A surface that mixes hydrocarbon with charge sets a binder two tasks: to cover the nonpolar side chains, and to compensate any charged group that loses its water in the process. The largely helical site on this target, a DUF3568 domain-containing protein from Emticicia, posed both, with aromatic and aliphatic residues lying among numerous glutamates.

Target sequence: MKKLCNLFLISALGLVFFSSCENKGDISISHSETHDLYKFTARYPERFTKEVQQYLDEELENESDFSFENARLDADMVLDNKMAFYIRMYPGSLKIEMDKTKNSYENYARMKKMGEGLGKILKDENQ

Starting antibody Fv: VH: QVQLQESGPGLVKPSQTLSLTCSFSGFSLSNIFIAVGWIRQPSGKGLEWLAHINSRGNANYNPSLKSRLTISKDTSKNQVSLKITSVTAADTAVYFCARESAVFGEIRSWGQGTLVTVSS VL: DIQMTQSTSSLSASVGDRVTITCRASQSVSFALNWYQQKPGKAVKLLIYWASTLKSGVPSRFSGSGSGTDYTLTISSLQQEDFATYFCQQSYDDAYTFGQGTKLEIK

Co-folded model of the target and the binder:
């Protein structure tokens, strides 16, 4: 089942609600963004779980002793570079929520690039 | 520990095709978040990115050289190859193989490089 | 193509100095800017990616900053082993490009 949806909502308070979702076979990718909040959700075949975890380890470059490999998470995190986000991660499932007011624009842009790139790469898996 | 090693002819005559092979270890090109690319450096000059290929065989090329470049992979052998047709003295350089992030594009690991000289 | 310019091709400094190397892009690269160190006889080494993220194992005296078109690499206290050529690279579009390089020489 393939479904691509986009939602644009602008409130009287100037808040912009932007939602994008994409389904392709066993893969479901959703982005959602308001003025203060960025959300990313991915569902994918469990066989990609290790690669997704390694991708997060590599691109987030966390210097602490924490690793996303073999992790099951439902937690708020703050990385060494002060990137702050909520993460929920299980085999075949990833959700990230980032409060943009608690993050630099650079860290927000990095998280957004990471989520969009992960979605593009996973989508191409079925072609 | 990631390692990449370039193999090439050393000397190529003008108008011939230059063929390079990268053999790597410590990662697999079956990983969807990895790409393998080629960069070159003429003596005493800067770096020029040439091409990369990802796990699915999708490639991007330096636009100024695209008509002369072909990149290919053999995932089971952990190898990536580059061909450059119709070489001239301007193609004399050290050629590097490299492991890239398929998403962010930083070049996380480089081989030591192999010198290719184009000369009569 | 996005052209990357390192306006300084060679820079002399002493051990202990603070050194700044600049890189300018012909258009915004939105933090997709990486820094590399090249020494003779050694593999090229990634120092910083995404403008300011320090690669694991790189000394903390290295830092990066910038946005849009203008980026910098800073070495807060130059060490003897930092004698090298430094390159910036954009990975914003599908055709990566490098700056010309800045050779750092120790006085």
């Amino acid at each position: 089942m393939k479904k691509l949806c986009n939602l644009f909502l602008i409130s009287a308070l100037g808040l912009v609600f932007f939602s994008s979702c994409e389904n392709k076979g066993d893969i479901s990718i959703s982005h959602s963004e308001t003025h203060d909040l960025y959300k990313f959700t991915a569902r994918y075949p469990e066989r990609f779980t290790k690669e997704v975890q390694q991708y997060l380890d590599e691109e987030l470059e966390n210097e602490s002793d924490f690793s996303f490999e073999n992790a099951r998470l439902d937690a708020d995190m703050v990385l060494d570079n002060k990137m702050a986000f909520y993460i929920r991660m299980y085999p075949g499932s990833l959700k990230i929520e980032m409060d943009k007011t608690k993050n630099s624009y650079e860290n927000y842009a990095r998280m957004k690039k990471m989520g969009e790139g992960l979605g593009k790469i996973l989508k191409d898996e079925n072609q | 520990q990631v390692q990449l090693q370039e193999s090439g002819p050393g000397l190529v005559k003008p108008s011939q095709t230059l063929s390079l092979t990268c053999s790597f270890s410590g990662f697999s090109l079956s990983n969807i978040f990895i790409a393998v690319g080629w960069i070159r450096q003429p003596s005493g000059k800067g770096l020029e990115w040439l091409a990369h290929i990802n796990s699915r065989g999708n490639a991007n090329y330096n636009p100024s050289l695209k008509s002369r470049l072909t990149i290919s992979k053999d995932t089971s052998k952990n190898q990536v190859s580059l061909k450059i047709t119709s070489v001239t003295a301007a193609d004399t350089a050290v050629y590097f193989c490299a492991r890239e992030s398929a998403v962010f594009g930083e070049i996380r690991s480089w081989g030591q490089g192999t010198l290719v000289t184009v000369s009569s | 193509d996005i052209q990357m310019t390192q306006s300084t091709s060679s820079l002399s400094a002493s051990v202990g100095d603070r050194v700044t190397i600049t890189c300018r892009a012909s258009q915004s690269v939105s933090f997709a800017l990486n820094w590399y160190q090249q020494k003779p006889g050694k593999a090229v080494k990634l120092l910083i990616y995404w403008a300011s993220t320090l690669k694991s194992g790189v000394p903390s005296r290295f830092s990066g900053s910038g946005s849009g078109t203008d980026y910098t690499l800073t070495i807060s206290s130059l060490q003897q082993e930092d004698f090298a050529t430094y390159f910036c690279q954009q990975s914003y579009d599908d055709a990566y490009t490098f700056g010309q390089g800045t050779k750092l020489e120790i006085k």

Residues are numbered sequentially along each chain. All structures and binding outcomes were computed predictions, not measurements.

## Trial 1: heavy-chain R108N

With heavy-chain R108N, predicted binding came out weaker than for the starting design. This CDR-H3 arginine had lain against target E58 and formed salt bridges with target E58 and E61. The shorter, neutral asparagine only grazed E58. New light-chain hydrogen bonds to target E61 and N62 apparently did not make up for the lost charge pairing, and arginine was retained.

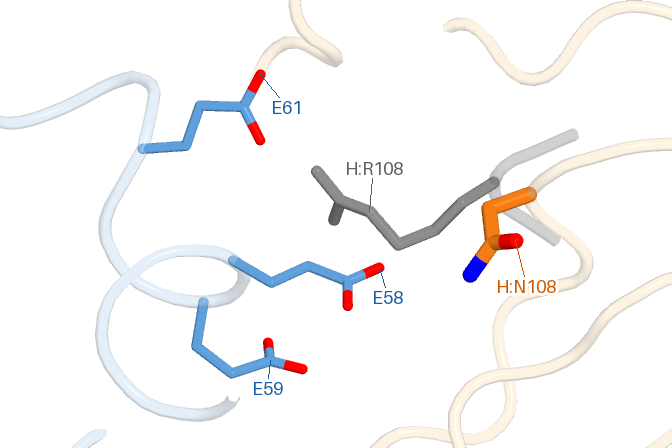
Heavy-chain R108N with target E58, E59 and E61, showing the old side chain in gray, the new one in orange and target residues in blue. The close-ups each come from a single predicted structure, whose polar contacts are dashed; only those that persist from model to model count as bonds in the text.

## Trial 2: heavy-chain R99E

The sequence containing heavy-chain R99E was predicted to bind about as tightly as the starting design. Reversing this CDR-H3 charge removed a salt bridge to target E58, and the glutamate found no lasting partner. Other charges rearranged, perhaps in compensation: light-chain K55 paired with target E58 and E61, while heavy-chain R108 exchanged target E61 for E59. The substitution was not kept.

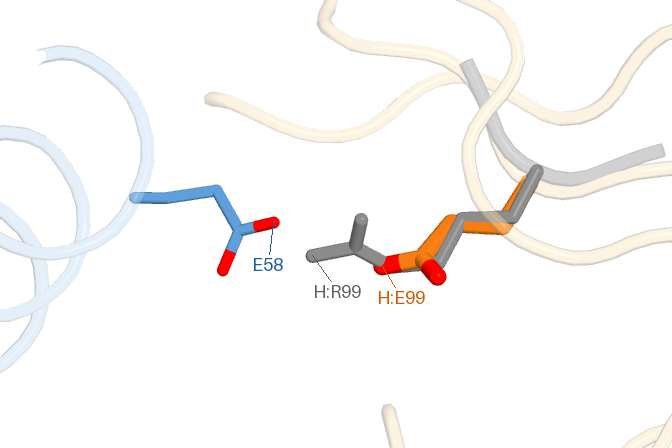
Heavy-chain R99E beside target E58.

## Trial 3: heavy-chain F33R

For heavy-chain F33R, computed binding was far lower than for the starting design. The CDR-H1 phenylalanine had rested against target E51, V52, Y55, L118 and I121, a mostly nonpolar patch. The variant could not be placed reliably on the target, so its contacts were unknown. A plausible cause of the loss was the cost of burying a charge where an aromatic ring had fitted.

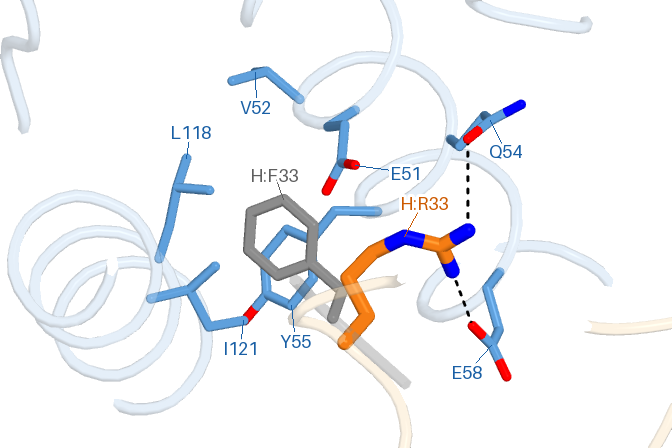
Heavy-chain F33R with target residues including V52, Y55, L118 and I121.

## Trial 4: heavy-chain R99H

Compared with the starting design, the binder carrying heavy-chain R99H showed a loss of predicted affinity and was set aside. Like glutamate, histidine gave up the salt bridge to target E58, so that loss alone could not explain the result. Here, however, light-chain K55 picked up only target E61, and heavy-chain R56 lost its hydrogen bond to the backbone of target D124. Compensation may therefore have been less complete.

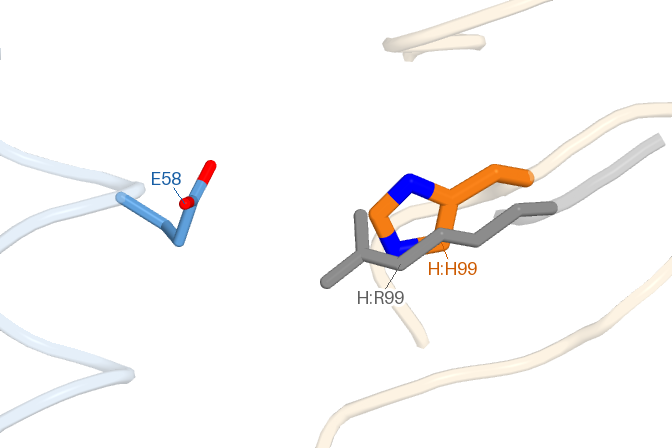
Heavy-chain R99H beside target E58.

## Trial 5: light-chain A32L

The light-chain A32L variant, set against the starting design, was a stronger predicted binder and became the best design so far. Neither alanine nor leucine at this CDR-L1 position touched the target consistently. Elsewhere, hydrogen bonds formed from heavy-chain R56 to the backbone of target I121 and from heavy-chain N58 to target D124, while light-chain W50 lost its bond to the backbone of target E106. The benefit may have been indirect, but the contacts did not reveal how it arose.

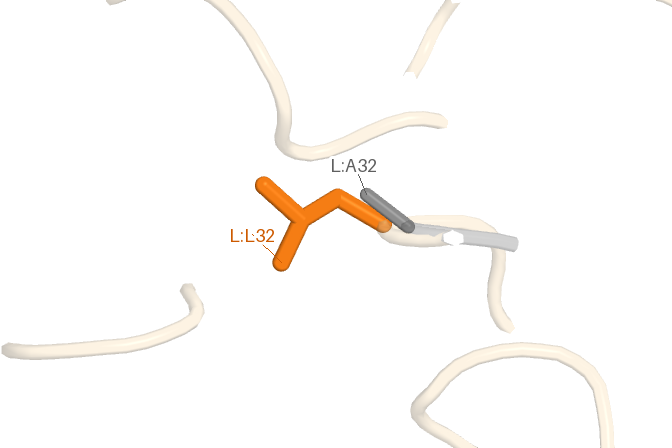
Light-chain A32L, with no target residue near enough to be drawn.

## Trial 6: heavy-chain I32L

With heavy-chain I32L, modelled binding came out stronger than for the best design so far, and the substitution was carried forward. In CDR-H1, leucine preserved isoleucine's packing against target F48 and I121 and its backbone hydrogen bond to target E51, but no longer touched target L122. Heavy-chain N58 gained a hydrogen bond to target Q127, and light-chain W50 recovered its bond to target E106. Since both side chains are hydrophobic and equal in size, their different branching may have let neighboring loops settle better.

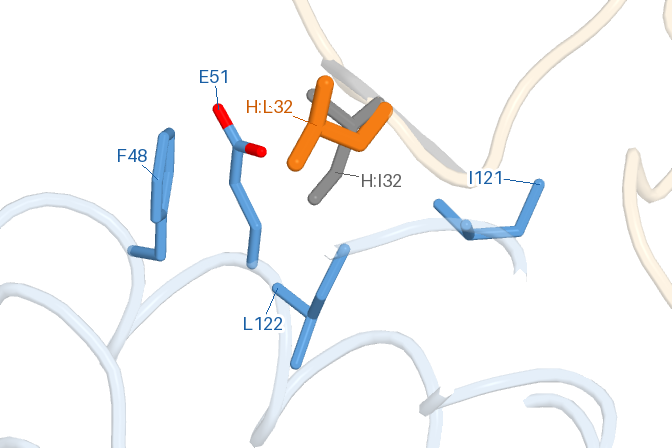
Heavy-chain I32L with target F48, E51, I121 and L122.

## Trial 7: heavy-chain N31K

The sequence containing heavy-chain N31K was predicted to bind far more loosely than the best design so far and was dropped. The CDR-H1 asparagine had touched target E51 and hydrogen-bonded to target Q54. Lysine gained a salt bridge to E51 but lost the Q54 bond, and heavy-chain R56 lost hydrogen bonds to target I121, L122 and N126. The new ion pair seemingly counted for less than the arrangement it disturbed.

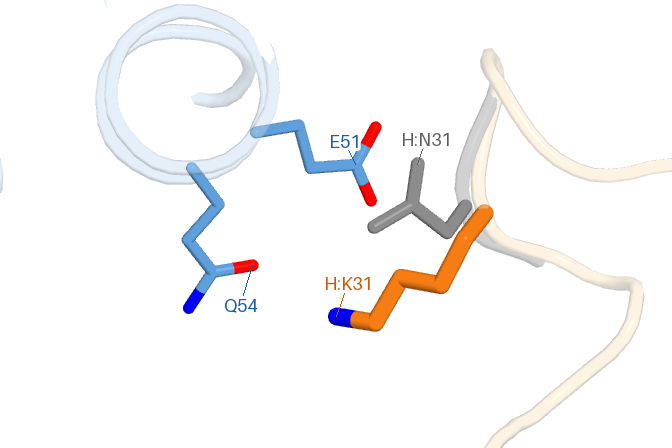
Heavy-chain N31K beside target E51 and Q54.

## Trial 8: heavy-chain N58S

For heavy-chain N58S, predicted binding was lower than for the best design so far, so asparagine stayed. Its amide, in CDR-H2, had hydrogen-bonded to target D124 and Q127. Serine made no persistent contact, probably because it was too short, and nearby heavy-chain R56 also lost bonds to target L122, N126 and Q127.

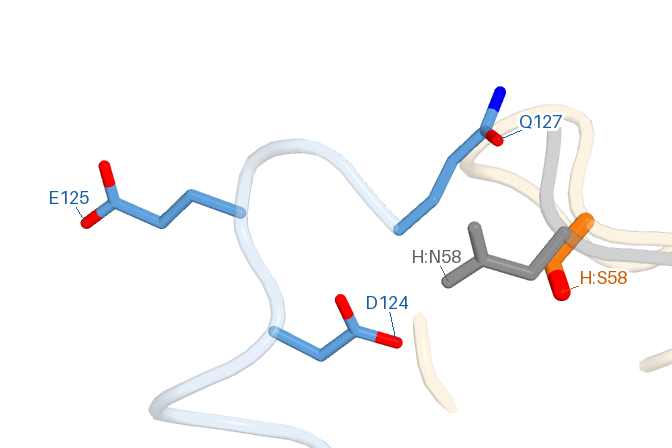
Heavy-chain N58S with target D124, E125 and Q127.

## Trial 9: heavy-chain L32D

Compared with the best design so far, the binder carrying heavy-chain L32D showed a large loss of computed affinity. Aspartate still touched target I121, but lost leucine's contact with target F48 and the backbone hydrogen bond to target E51. It also brought a negative charge close to E51. Repulsion and poorer nonpolar packing probably acted together, and leucine was retained.

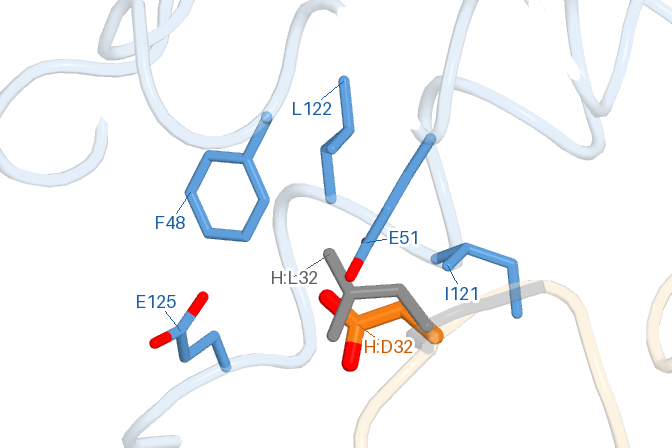
Heavy-chain L32D with target F48, E51, I121, L122 and E125.

## Trial 10: heavy-chain V103Q

The heavy-chain V103Q variant, set against the best design so far, was a far weaker predicted binder and was discarded. The CDR-H3 valine had fitted against target Y55, G117 and I121. Glutamine lost the I121 contact while adding a hydrogen bond to the backbone of target K113, and CDR-H2 lost bonds to the target's C-terminal tail. A compact nonpolar group probably suited the surface over the glycine better than a long, polar one.

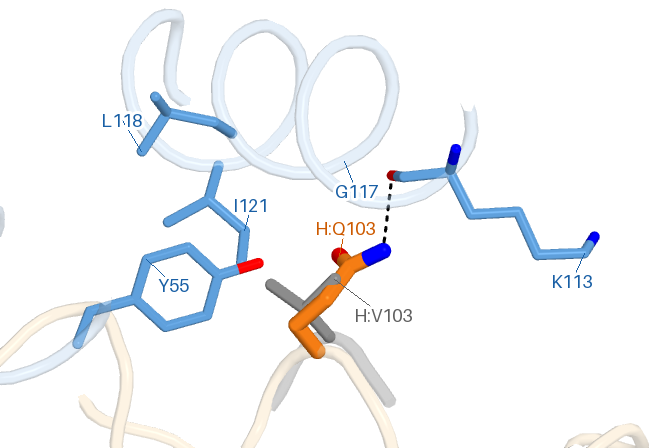
Heavy-chain V103Q with target Y55, K113, G117, L118 and I121.

## Trial 11: heavy-chain S101F

With heavy-chain S101F, predicted binding came out far weaker than for the best design so far. The CDR-H3 serine had hydrogen-bonded to target E59, whereas phenylalanine lay against target Y55, E58 and E59 without that bond. Heavy-chain R56 also lost contacts with target I121, L122 and E125. The bulky ring may have shielded carboxylates from water while offering them no polar partner. Serine was kept.

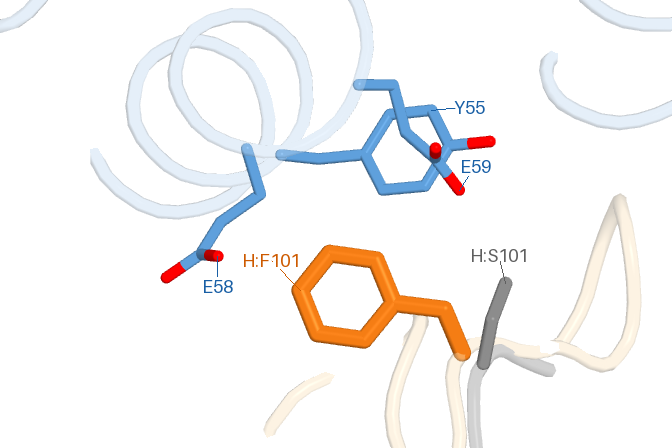
Heavy-chain S101F with target Y55, E58 and E59.

## Trial 12: heavy-chain N31S

The sequence containing heavy-chain N31S was predicted to bind much more loosely than the best design so far and was not adopted. Serine scarcely reached target E51 and made no bond to target Q54. Heavy-chain L32 lost its backbone bond to E51, and heavy-chain R56 its bonds to target L122 and N126. Taken with the lysine result, this suggested that asparagine's length and amide helped position the surrounding loops.

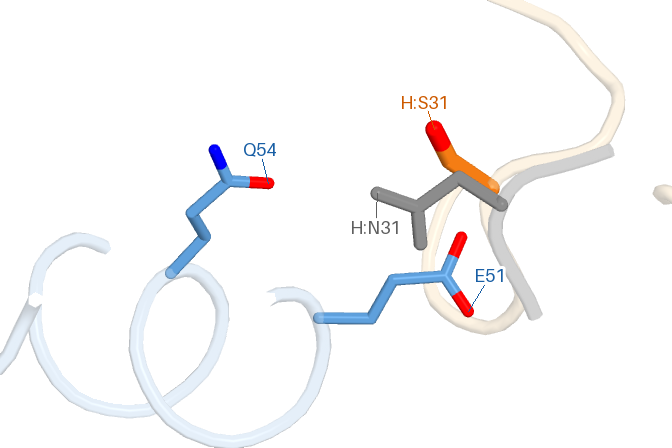
Heavy-chain N31S beside target E51 and Q54.

## Trial 13: heavy-chain R56L

For heavy-chain R56L, computed binding held about level with the best design so far, which remained unchanged. The CDR-H2 arginine had hydrogen-bonded to target N126 and the backbones of target I121, L122, D124 and Q127. Leucine merely rested on target D124 and E125, and heavy-chain N58 lost its bonds too, although heavy-chain L32 gained contact with E125. The contacts did not explain this tolerance, which cautioned against blaming earlier losses on the CDR-H2 hydrogen bonds alone.

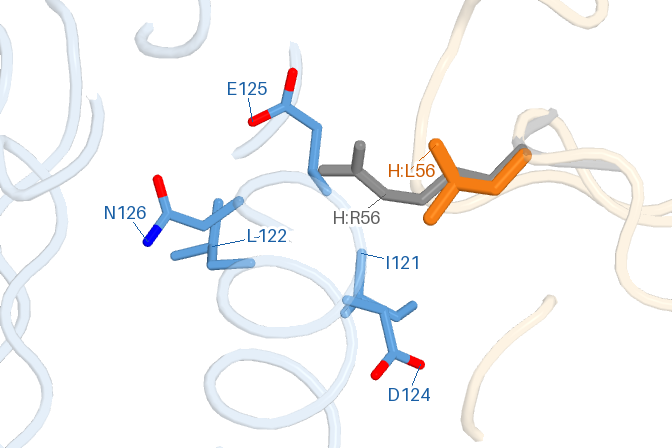
Heavy-chain R56L with target I121, L122, D124, E125 and N126.

## Trial 14: heavy-chain E106Y

Compared with the best design so far, the binder carrying heavy-chain E106Y showed a gain in predicted affinity, and the substitution was kept. The CDR-H3 glutamate had sat close to the like charge of target E59. Tyrosine instead packed against E59 and hydrogen-bonded to it. Replacing repulsion with attraction apparently outweighed the loss of the heavy-chain L32 backbone bond to target E51 and of the heavy-chain V103 contact with target I121.

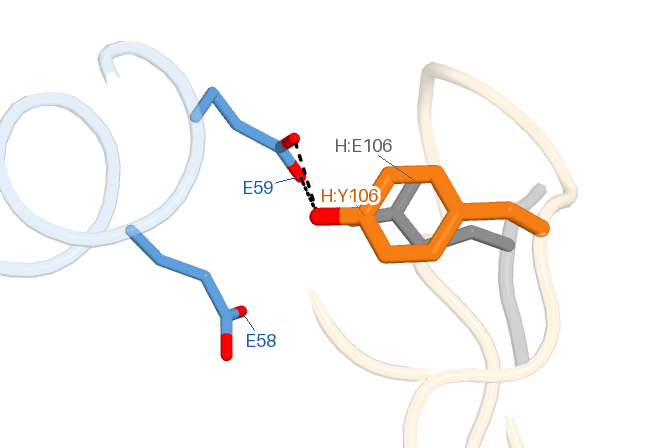
Heavy-chain E106Y beside target E58 and E59.

## The resulting design

The best design overall combined light-chain A32L with heavy-chain I32L and E106Y, and was predicted to bind far more strongly than the start. In its confidently modelled interface, light-chain L32 touched target K113.

Final sequence: VH: QVQLQESGPGLVKPSQTLSLTCSFSGFSLSNLFIAVGWIRQPSGKGLEWLAHINSRGNANYNPSLKSRLTISKDTSKNQVSLKITSVTAADTAVYFCARESAVFGYIRSWGQGTLVTVSS VL: DIQMTQSTSSLSASVGDRVTITCRASQSVSFLLNWYQQKPGKAVKLLIYWASTLKSGVPSRFSGSGSGTDYTLTISSLQQEDFATYFCQQSYDDAYTFGQGTKLEIK

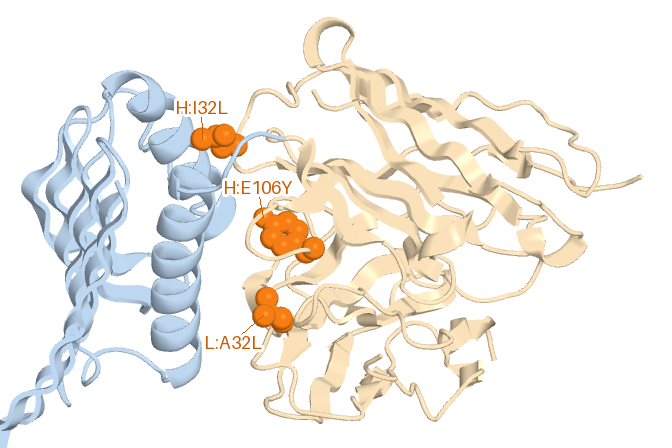
The whole final complex, with the target pale blue, the binder pale orange and side chains that differ from the start as orange spheres.

The predictions favored a nonpolar center, with heavy-chain L32, aromatic F33 and compact V103 covering the patch around target F48, Y55 and I121. Along the acidic stretch of target E58, E59 and E61, they favored a positive charge at heavy-chain R108 and hydrogen-bonding side chains at heavy-chain S101 and Y106. Asparagine was preferred at heavy-chain 31 and 58, although N31 was not among the final contacts, and leucine at light-chain 32. Heavy-chain 56 tolerated leucine, and heavy-chain 99 glutamate but not histidine. Light-chain F31, Y49 and W50 supplied further aromatic contacts but were never varied.

The changes to avoid, by these predictions, were charged or polar groups in the nonpolar center, carboxylates facing target E51 or E59, and a bulky ring in place of heavy-chain S101.